# A helical minibinder against a phage head-tail adapter protein

The binder covered a mixed surface on the phage head-tail adapter protein from Bacillales: a patch of aromatic and aliphatic side chains, a glycine-containing loop bearing a methionine and a glutamate, and a polar run of serines.

Target sequence: MLYDEFPHTVKIKEEKSVSNGSGGSTKRWEVTSEFECFMDSPSSSRLVEMKQLGVSFHRDMYYPYGIEIPVKARIEFEGVEYTAAGDAEDQGGMNEIMRLPLKRV

Starting binder sequence: SNMTIEERRRVLREIIAILDELHEQARDPGIRAKIRSSREYAQDLLDDVEDNSPEGFEFGVRTLERWIRKLRRMIAAE

Predicted starting complex, target first:
């Protein structure tokens, strides 16, 4: 990774069906991956611009290009869970860093 | 960071000027598109410089400096 100083780590959680031992199943959230990233607080200007497009969010997650975030995944950071609030965008078109807006669950 | 807001503006304006120079030099449409997108990223940081956290500013500048080095190499290989 070119960014040795990504200061944060997140856990990716996915909802999975697990056997309950009686022929049925229950659903639970399981950690399926972890990676280093930069969990940033978005500027006021960016919050307003996105709200004008109908999107409320709380964090910008900057993370390495090539990591796939499942559509229904939850992202856990410091005990708080988030979901994607919009599309991941390749910053600068450099195939190095993605930005994903996140909202708190 | 110990930088004042005006010092941060100066850094970002210098980065934008470098990207404008690289855009004039580049011939490849793909490289030119990357320069434009990098410039947009820098402009967004500049527009919000008073609201950016010091950590967000530093991350952004390190990212842009790395991108400039890569873009210079791409242009040299044209």
């Amino acid at each position: 990774m070119l960014y040795d100083e990504f200061p944060h780590t997140v856990k990716i959680k996915e909802e999975k069906s697990v056997s309950n031992g009686s022929g049925g199943s229950t659903k639970r959230w399981e950690v399926t991956s972890e990676f280093e990233c930069f969990m940033d607080s978005p500027s006021s200007s960016r919050l307003v611009e996105m709200k004008q497009l109908g999107v409320s969010f709380h964090r910008d997650m900057y993370y390495p290009y090539g990591i796939e975030i499942p559509v229904k995944a939850r992202i856990e950071f410091e005990g708080v869970e988030y979901t994607a609030a919009g599309d991941a965008e390749d910053q600068g078109g450099m195939n190095e860093i993605m930005r994903l807006p996140l909202k708190r669950v | 960071s110990n930088m004042t807001i005006e010092e941060r503006r100066r850094v970002l304006r210098e980065i934008i000027a470098i990207l404008d120079e690289l855009h004039e030099q580049a011939r490849d449409p793909g490289i030119r598109a990357k320069i434009r997108s990098s410039r947009e990223y820098a402009q967004d940081l500049l527009d919000d410089v008073e609201d950016n956290s010091p950590e967000g500013f530093e991350f952004g500048v390190r990212t842009l400096e790395r991108w400039i080095r890569k873009l210079r190499r791409m242009i040299a290989a044209e």

The 78-residue binder faced this surface with its second and third helices. Each trial altered the current lead, the best binder up to that point, and was compared with it. All structures and binding outcomes described here were computed, and none was measured.

## The target's Q91–E96 loop and its surroundings

Trial 1 made the change K70R in helix 3, and predicted binding improved. The lysine had rested against target M94 and formed a salt bridge with target E96. Arginine kept both interactions and added a hydrogen bond to the M94 backbone, while binder R66 gained contact with E96. The broad guanidinium group probably helped by engaging a carboxylate and a backbone carbonyl at once. This variant became the current lead.

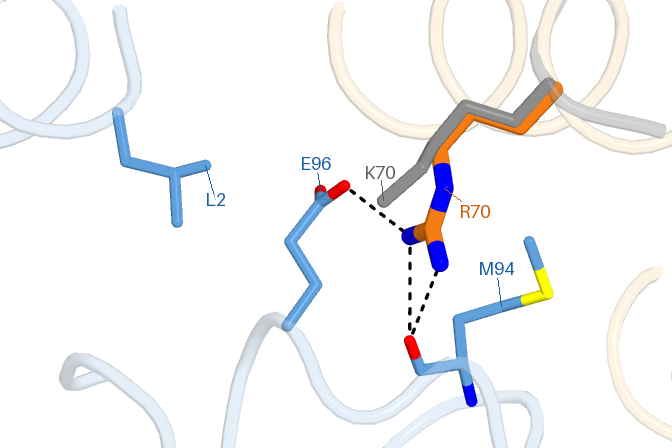
K70R beside target M94 and E96, with the old side chain in gray, the new one in orange and target residues in blue. Only one of the repeated predictions is pictured each time, with dashes for its possible hydrogen bonds; the text follows the consensus of the predictions, so the two can differ.

With Y41W in helix 2, trial 2 left predicted binding essentially unchanged. The tyrosine had only grazed target Y62 and Q91, whereas the larger indole settled against Y62. Binder F59 meanwhile lost contact with target E5, so one contact may simply have been traded for another. The change was not kept.

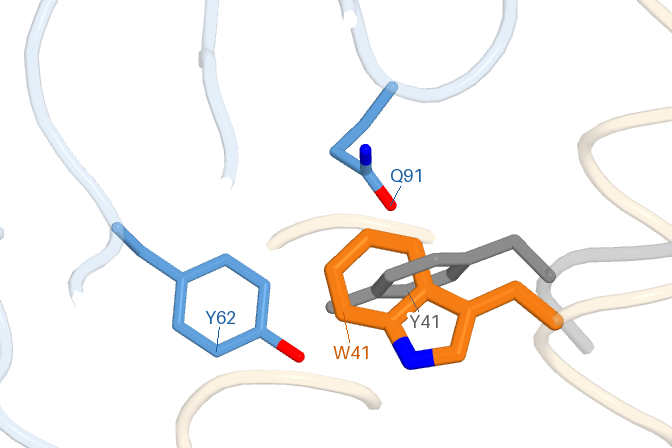
Y41W with target Y62 and Q91.

Trial 3 introduced W67S in helix 3, and predicted binding stayed about level. The tryptophan had covered target Q91, G92 and M94 and hydrogen-bonded to E96; serine reached only M94. Elsewhere, some helix 3 contacts disappeared, but new hydrogen bonds joined binder S38 to the target G92 backbone and binder D51 to target S45. These may have offset the missing ring. The current lead retained W67.

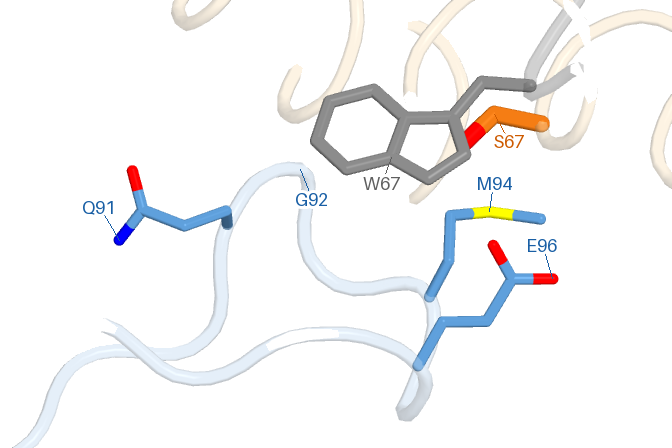
W67S alongside target Q91, G92, M94 and E96.

## The hydrophobic patch around target F38

In trial 4, F59I in helix 3 greatly reduced predicted binding. The phenylalanine had nestled among target F6, F38, Y62 and I97 and also touched E5. The isoleucine variant could not be placed reliably on the target, leaving its contacts unknown. A shorter, branched side chain plausibly could not span the patch as the flat ring had.

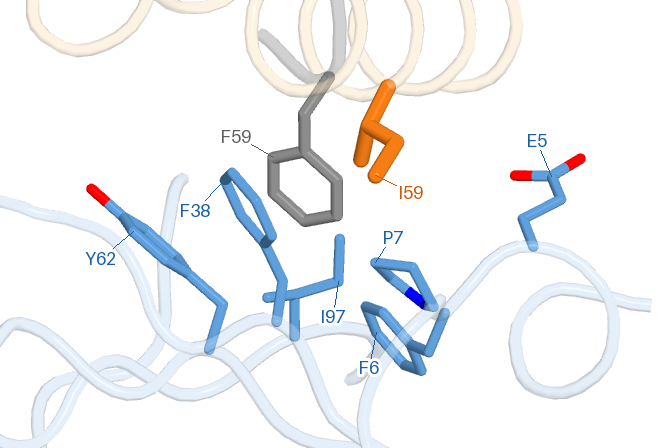
F59I and the target patch containing F6, F38, Y62 and I97.

Trial 5 combined Y41F, F59R and the reversion R70K, and predicted binding was reduced. Binder F41 lay against target Y62 and Q91. R59 hydrogen-bonded to the backbone of target D4 and E5 and still touched F38, but gave up F6, Y62 and I97. K70 held the salt bridge to target E96 without reaching M94. Losing nonpolar contact at position 59 was a likely cost, although it could not be separated from the other changes.

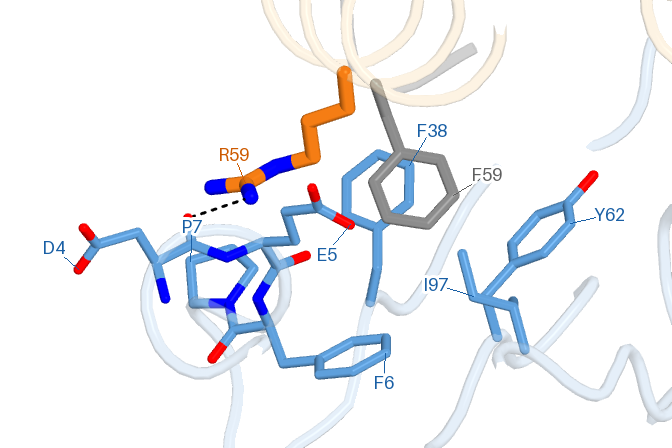
F59R with target D4, E5, F6, F38, Y62 and I97.

## Helix 3 across target M94 and E96

N52Y in the binder's connecting loop, together with W67L and R70L, reduced predicted binding in trial 6. Y52 found no lasting partner. Both leucines touched target M94 and E96, but neither could supply the hydrogen bonds or salt bridge of the residues they replaced. Binder K34 also lost its bond to the target G93 backbone. Covering a carboxylate with purely nonpolar groups may have been unfavorable.

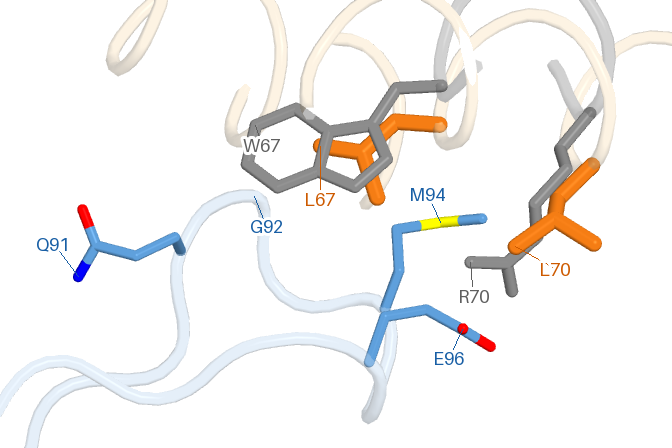
W67L and R70L facing target Q91, G92, M94 and E96.

Trial 7 brought together Y41W, N52H and W67Y, and predicted binding improved. Binder Y67 exchanged the tryptophan's hydrogen bond to target E96 for one to the Q91 backbone, with its ring against G92, M94 and E96. W41 leaned on target Q91, while H52 made no consistent contact. Binder S38 and D51 gained hydrogen bonds to target G92 and S45, respectively. Y41W alone had been neutral, and no single change could be credited. All three joined R70 in the current lead.

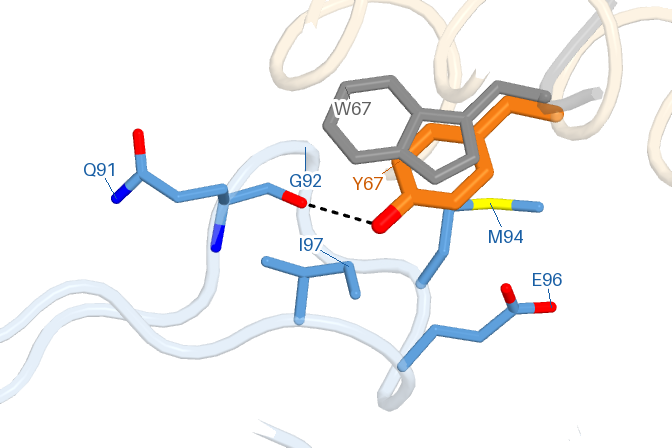
W67Y near target Q91, G92, M94 and E96.

In trial 8, the helix 3 changes E55P, Y67W and R70P reduced predicted binding. P55 still met target F38, and W67 recovered its hydrogen bond to target E96. P70, however, scarcely reached target M94 and lacked the arginine's backbone bond and salt bridge. Proline also has no amide hydrogen to donate within a helix, so it may have distorted this segment.

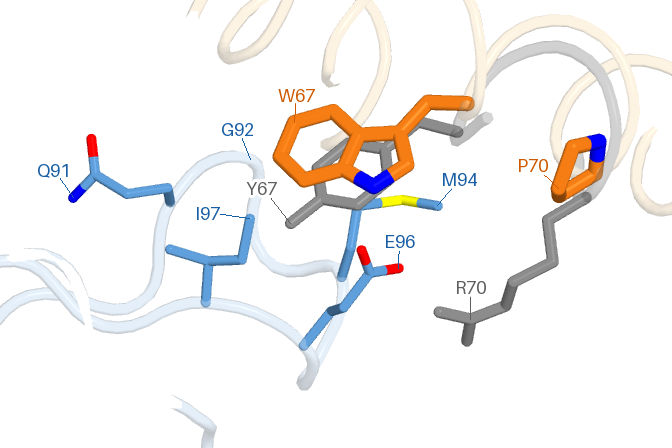
Y67W and R70P with target Q91, G92, M94 and E96.

Trial 9 joined D51E in helix 2 to Y67F and L71F in helix 3; predicted binding was sharply reduced. E51 stayed against target S43 and bonded to the backbone of S44 and S45. F67 lacked the hydroxyl that had bonded to target Q91, and F71 touched target M94 as leucine had. Binder S38, S53 and R62 lost their links to target G92, D40 and E5, respectively. The larger residues at 51 and 71 may have shifted the fit, but the contacts did not single out a cause.

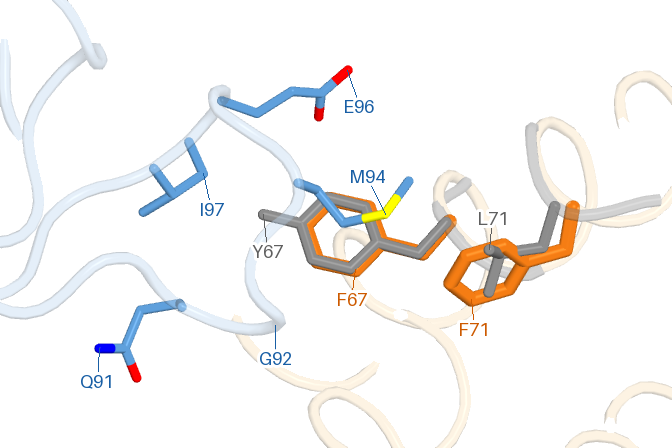
Y67F and L71F beside target Q91, G92, M94 and E96.

## Helix 2 at the target's paired glycines

K34E in helix 2, with E55M and R66N in helix 3, reduced predicted binding in trial 10. E34 remained against target M94 but lost the hydrogen bond to the G93 backbone, consistent with a carboxylate being unable to donate one. M55 touched target P7 as well as F38. N66 gave up target L2 and the E96 salt bridge, merely brushing Y3. Removing two positive charges near an acidic loop may have contributed.

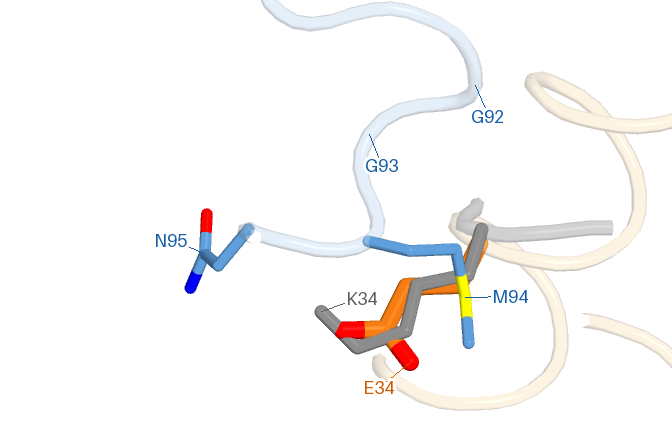
K34E next to target G92, G93, M94 and N95.

Trial 11 tested S37D in helix 2, leaving predicted binding effectively unchanged. Aspartate stayed against target G92 but lost the serine's hydrogen bond to the G93 backbone, suggesting that this bond mattered little by itself. The current lead kept serine.

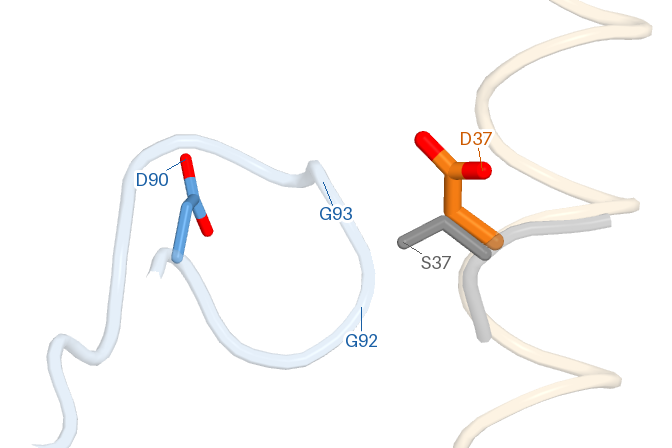
S37D with target D90, G92 and G93.

## Nonpolar side chains along helix 3

When trial 12 applied F59I to the current lead, predicted binding was again greatly reduced. This time the contacts could be read: isoleucine retained target F38 but lost F6, Y62 and I97. The hydrogen bonds from binder D51 and S53 also vanished. Hydrophobicity alone appeared insufficient here without the ring's reach and shape.

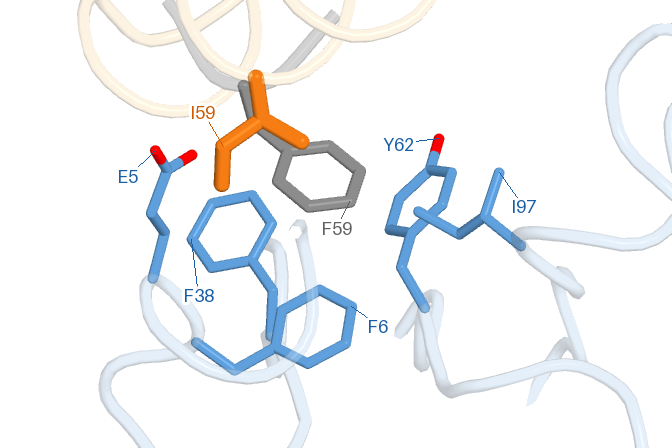
F59I with target E5, F6, F38, Y62 and I97.

M74V, near the end of helix 3, made no appreciable difference to predicted binding in trial 13. The methionine had only skimmed target M94, and the shorter valine had no persistent contact. The position seemed peripheral, and the change was not adopted.

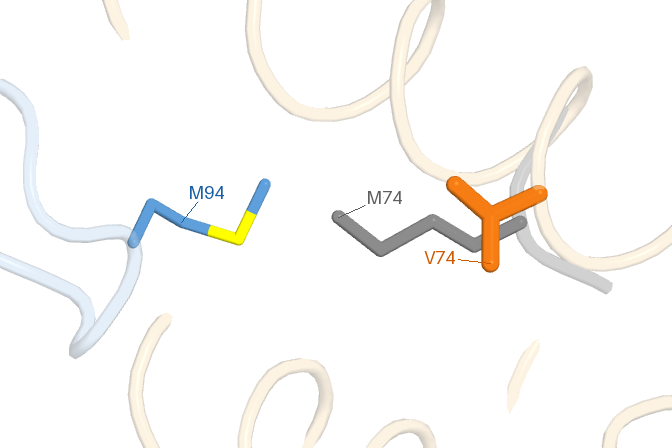
M74V and target M94.

## Polar contacts with the target's serines and loop

Trial 14 combined K34E and D48L in helix 2 with E55L, and predicted binding was strongly reduced. E34 again lost the bond to target G93. Binder D48 had hydrogen-bonded to target S43 and S45, whereas leucine could only rest against S43. L55 preserved contact with target F38. Serine hydroxyls pair well with a carboxylate, and losing polar attachments at both ends of helix 2 was a plausible explanation.

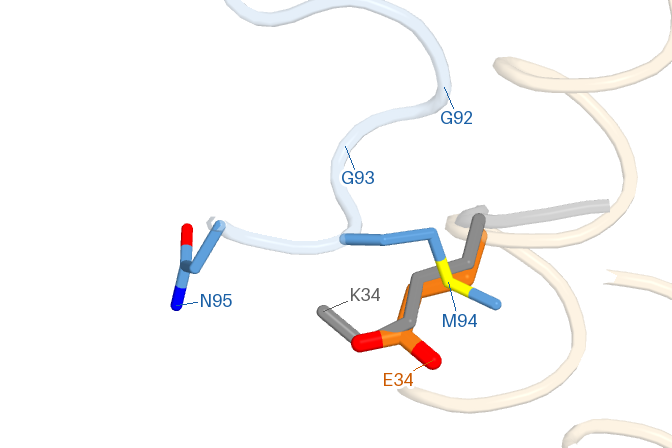
K34E beside the target loop from G92 to N95.

Y67F was made alone in trial 15, and predicted binding was about the same. The ring lay against target Q91, M94 and E96 without the tyrosine's backbone bond. Hydrogen bonds from binder S38, D51 and S53 disappeared too, so these also seemed dispensable. The large loss in trial 9 therefore probably involved D51E, L71F or the combination of changes. Tyrosine stayed in the current lead.

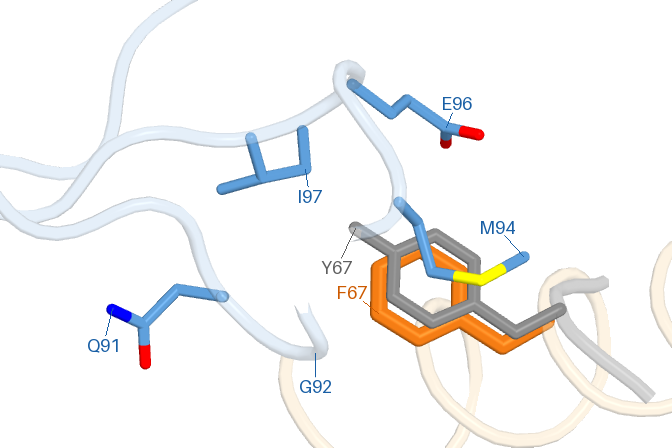
Y67F alongside target Q91, G92, M94 and E96.

In trial 16, S37L, D48S and E55V together greatly reduced predicted binding. L37 touched target G92 but no longer bonded to G93. S48 reached target S43 without the aspartate's hydrogen bonds, and V55 met target P7 instead of F38. Because S37D had shed the same G93 bond harmlessly, the likelier costs were the losses at 48 and 55 or leucine's bulk at 37.

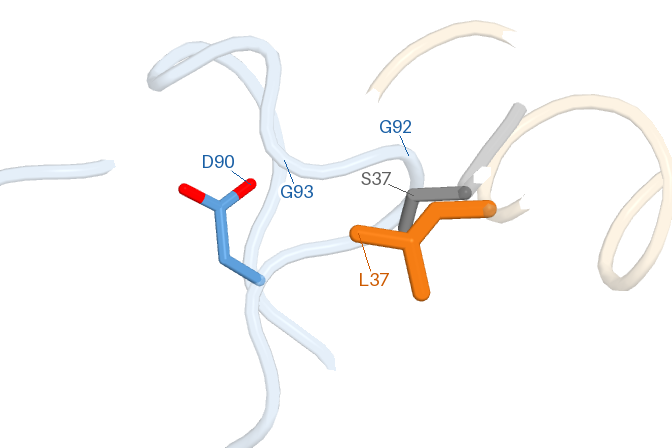
S37L near target D90, G92 and G93.

## Helix 3 and the target's amino terminus

Trial 17 made S38T, D51T and R66I, and predicted binding was reduced by a wide margin. The helix 2 threonines hardly reached the target, losing the bonds to its G92 and S45. I66 lay against target L2 and Y3 but could not form the E96 salt bridge. Binder Y67 also lost target G92, and R70 its bond to the target M94 backbone. Several losses around one loop may have added up, and all three new residues were β-branched, a shape that helices accommodate less readily.

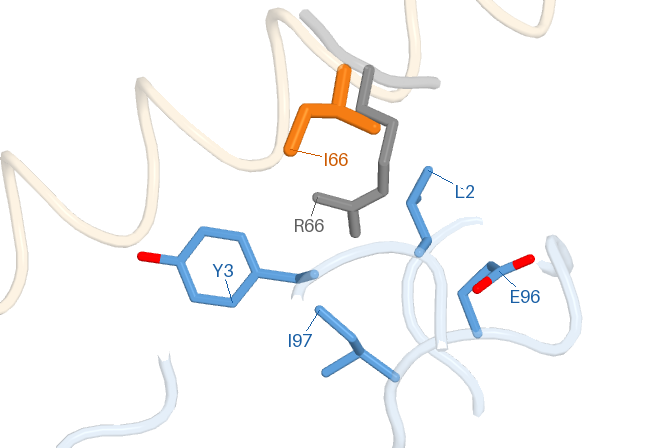
R66I with target L2, Y3, E96 and I97.

After R62H in helix 3, trial 18 showed practically unchanged predicted binding. The arginine had touched target E5, while histidine made no stable contact, so that interaction apparently contributed little. The change was not carried forward.

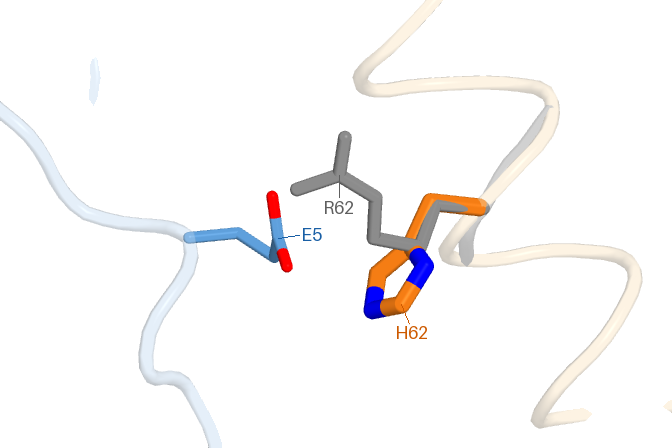
R62H and target E5.

## The interface as a whole

The best design was the one from trial 7, carrying Y41W, N52H, W67Y and K70R. Its predicted binding was greatly improved over the starting binder's, and its interface was modelled with confidence.

Final binder sequence: SNMTIEERRRVLREIIAILDELHEQARDPGIRAKIRSSREWAQDLLDDVEDHSPEGFEFGVRTLERYIRRLRRMIAAE

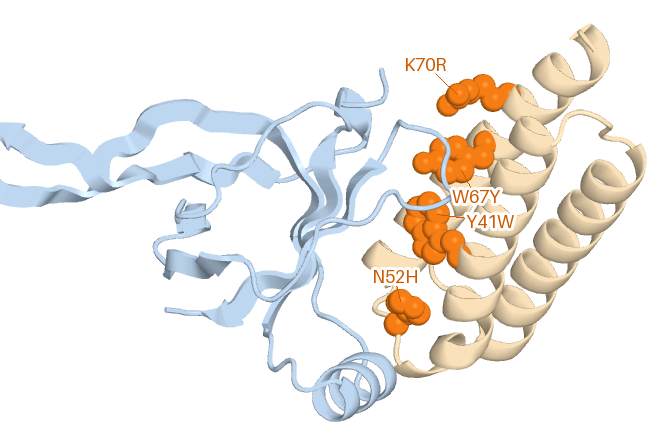
The final complex, with the target in pale blue, the binder in pale orange and side chains that differ from the start as orange spheres.

The predictions most clearly favored phenylalanine at binder position 59, spanning target F6, F38, Y62 and I97, and arginine at 70, engaging both the target's M94 backbone and E96. Tyrosine at 67 belonged to the best design, but that position was tolerant and the hydroxyl was not required.

Evidence from combined changes was less direct. It favored keeping the binder's positive K34 and R66 by the target's G93 and E96, aspartates at 48 and 51 opposite the target's serines, E55 against target F38, and L71 against target M94. Binder positions 37, 41, 62 and 74 each accepted the single change tried.

The predictions argued against isoleucine at 59 and, less directly, against arginine there, leucine or proline at 70, glutamate at 34 and removal of the carboxylate at 48. Overall, they favored an aromatic ring seated in the hydrophobic patch, with hydrogen-bond donors and positive charge toward the target's loop and acidic side chains toward its serines.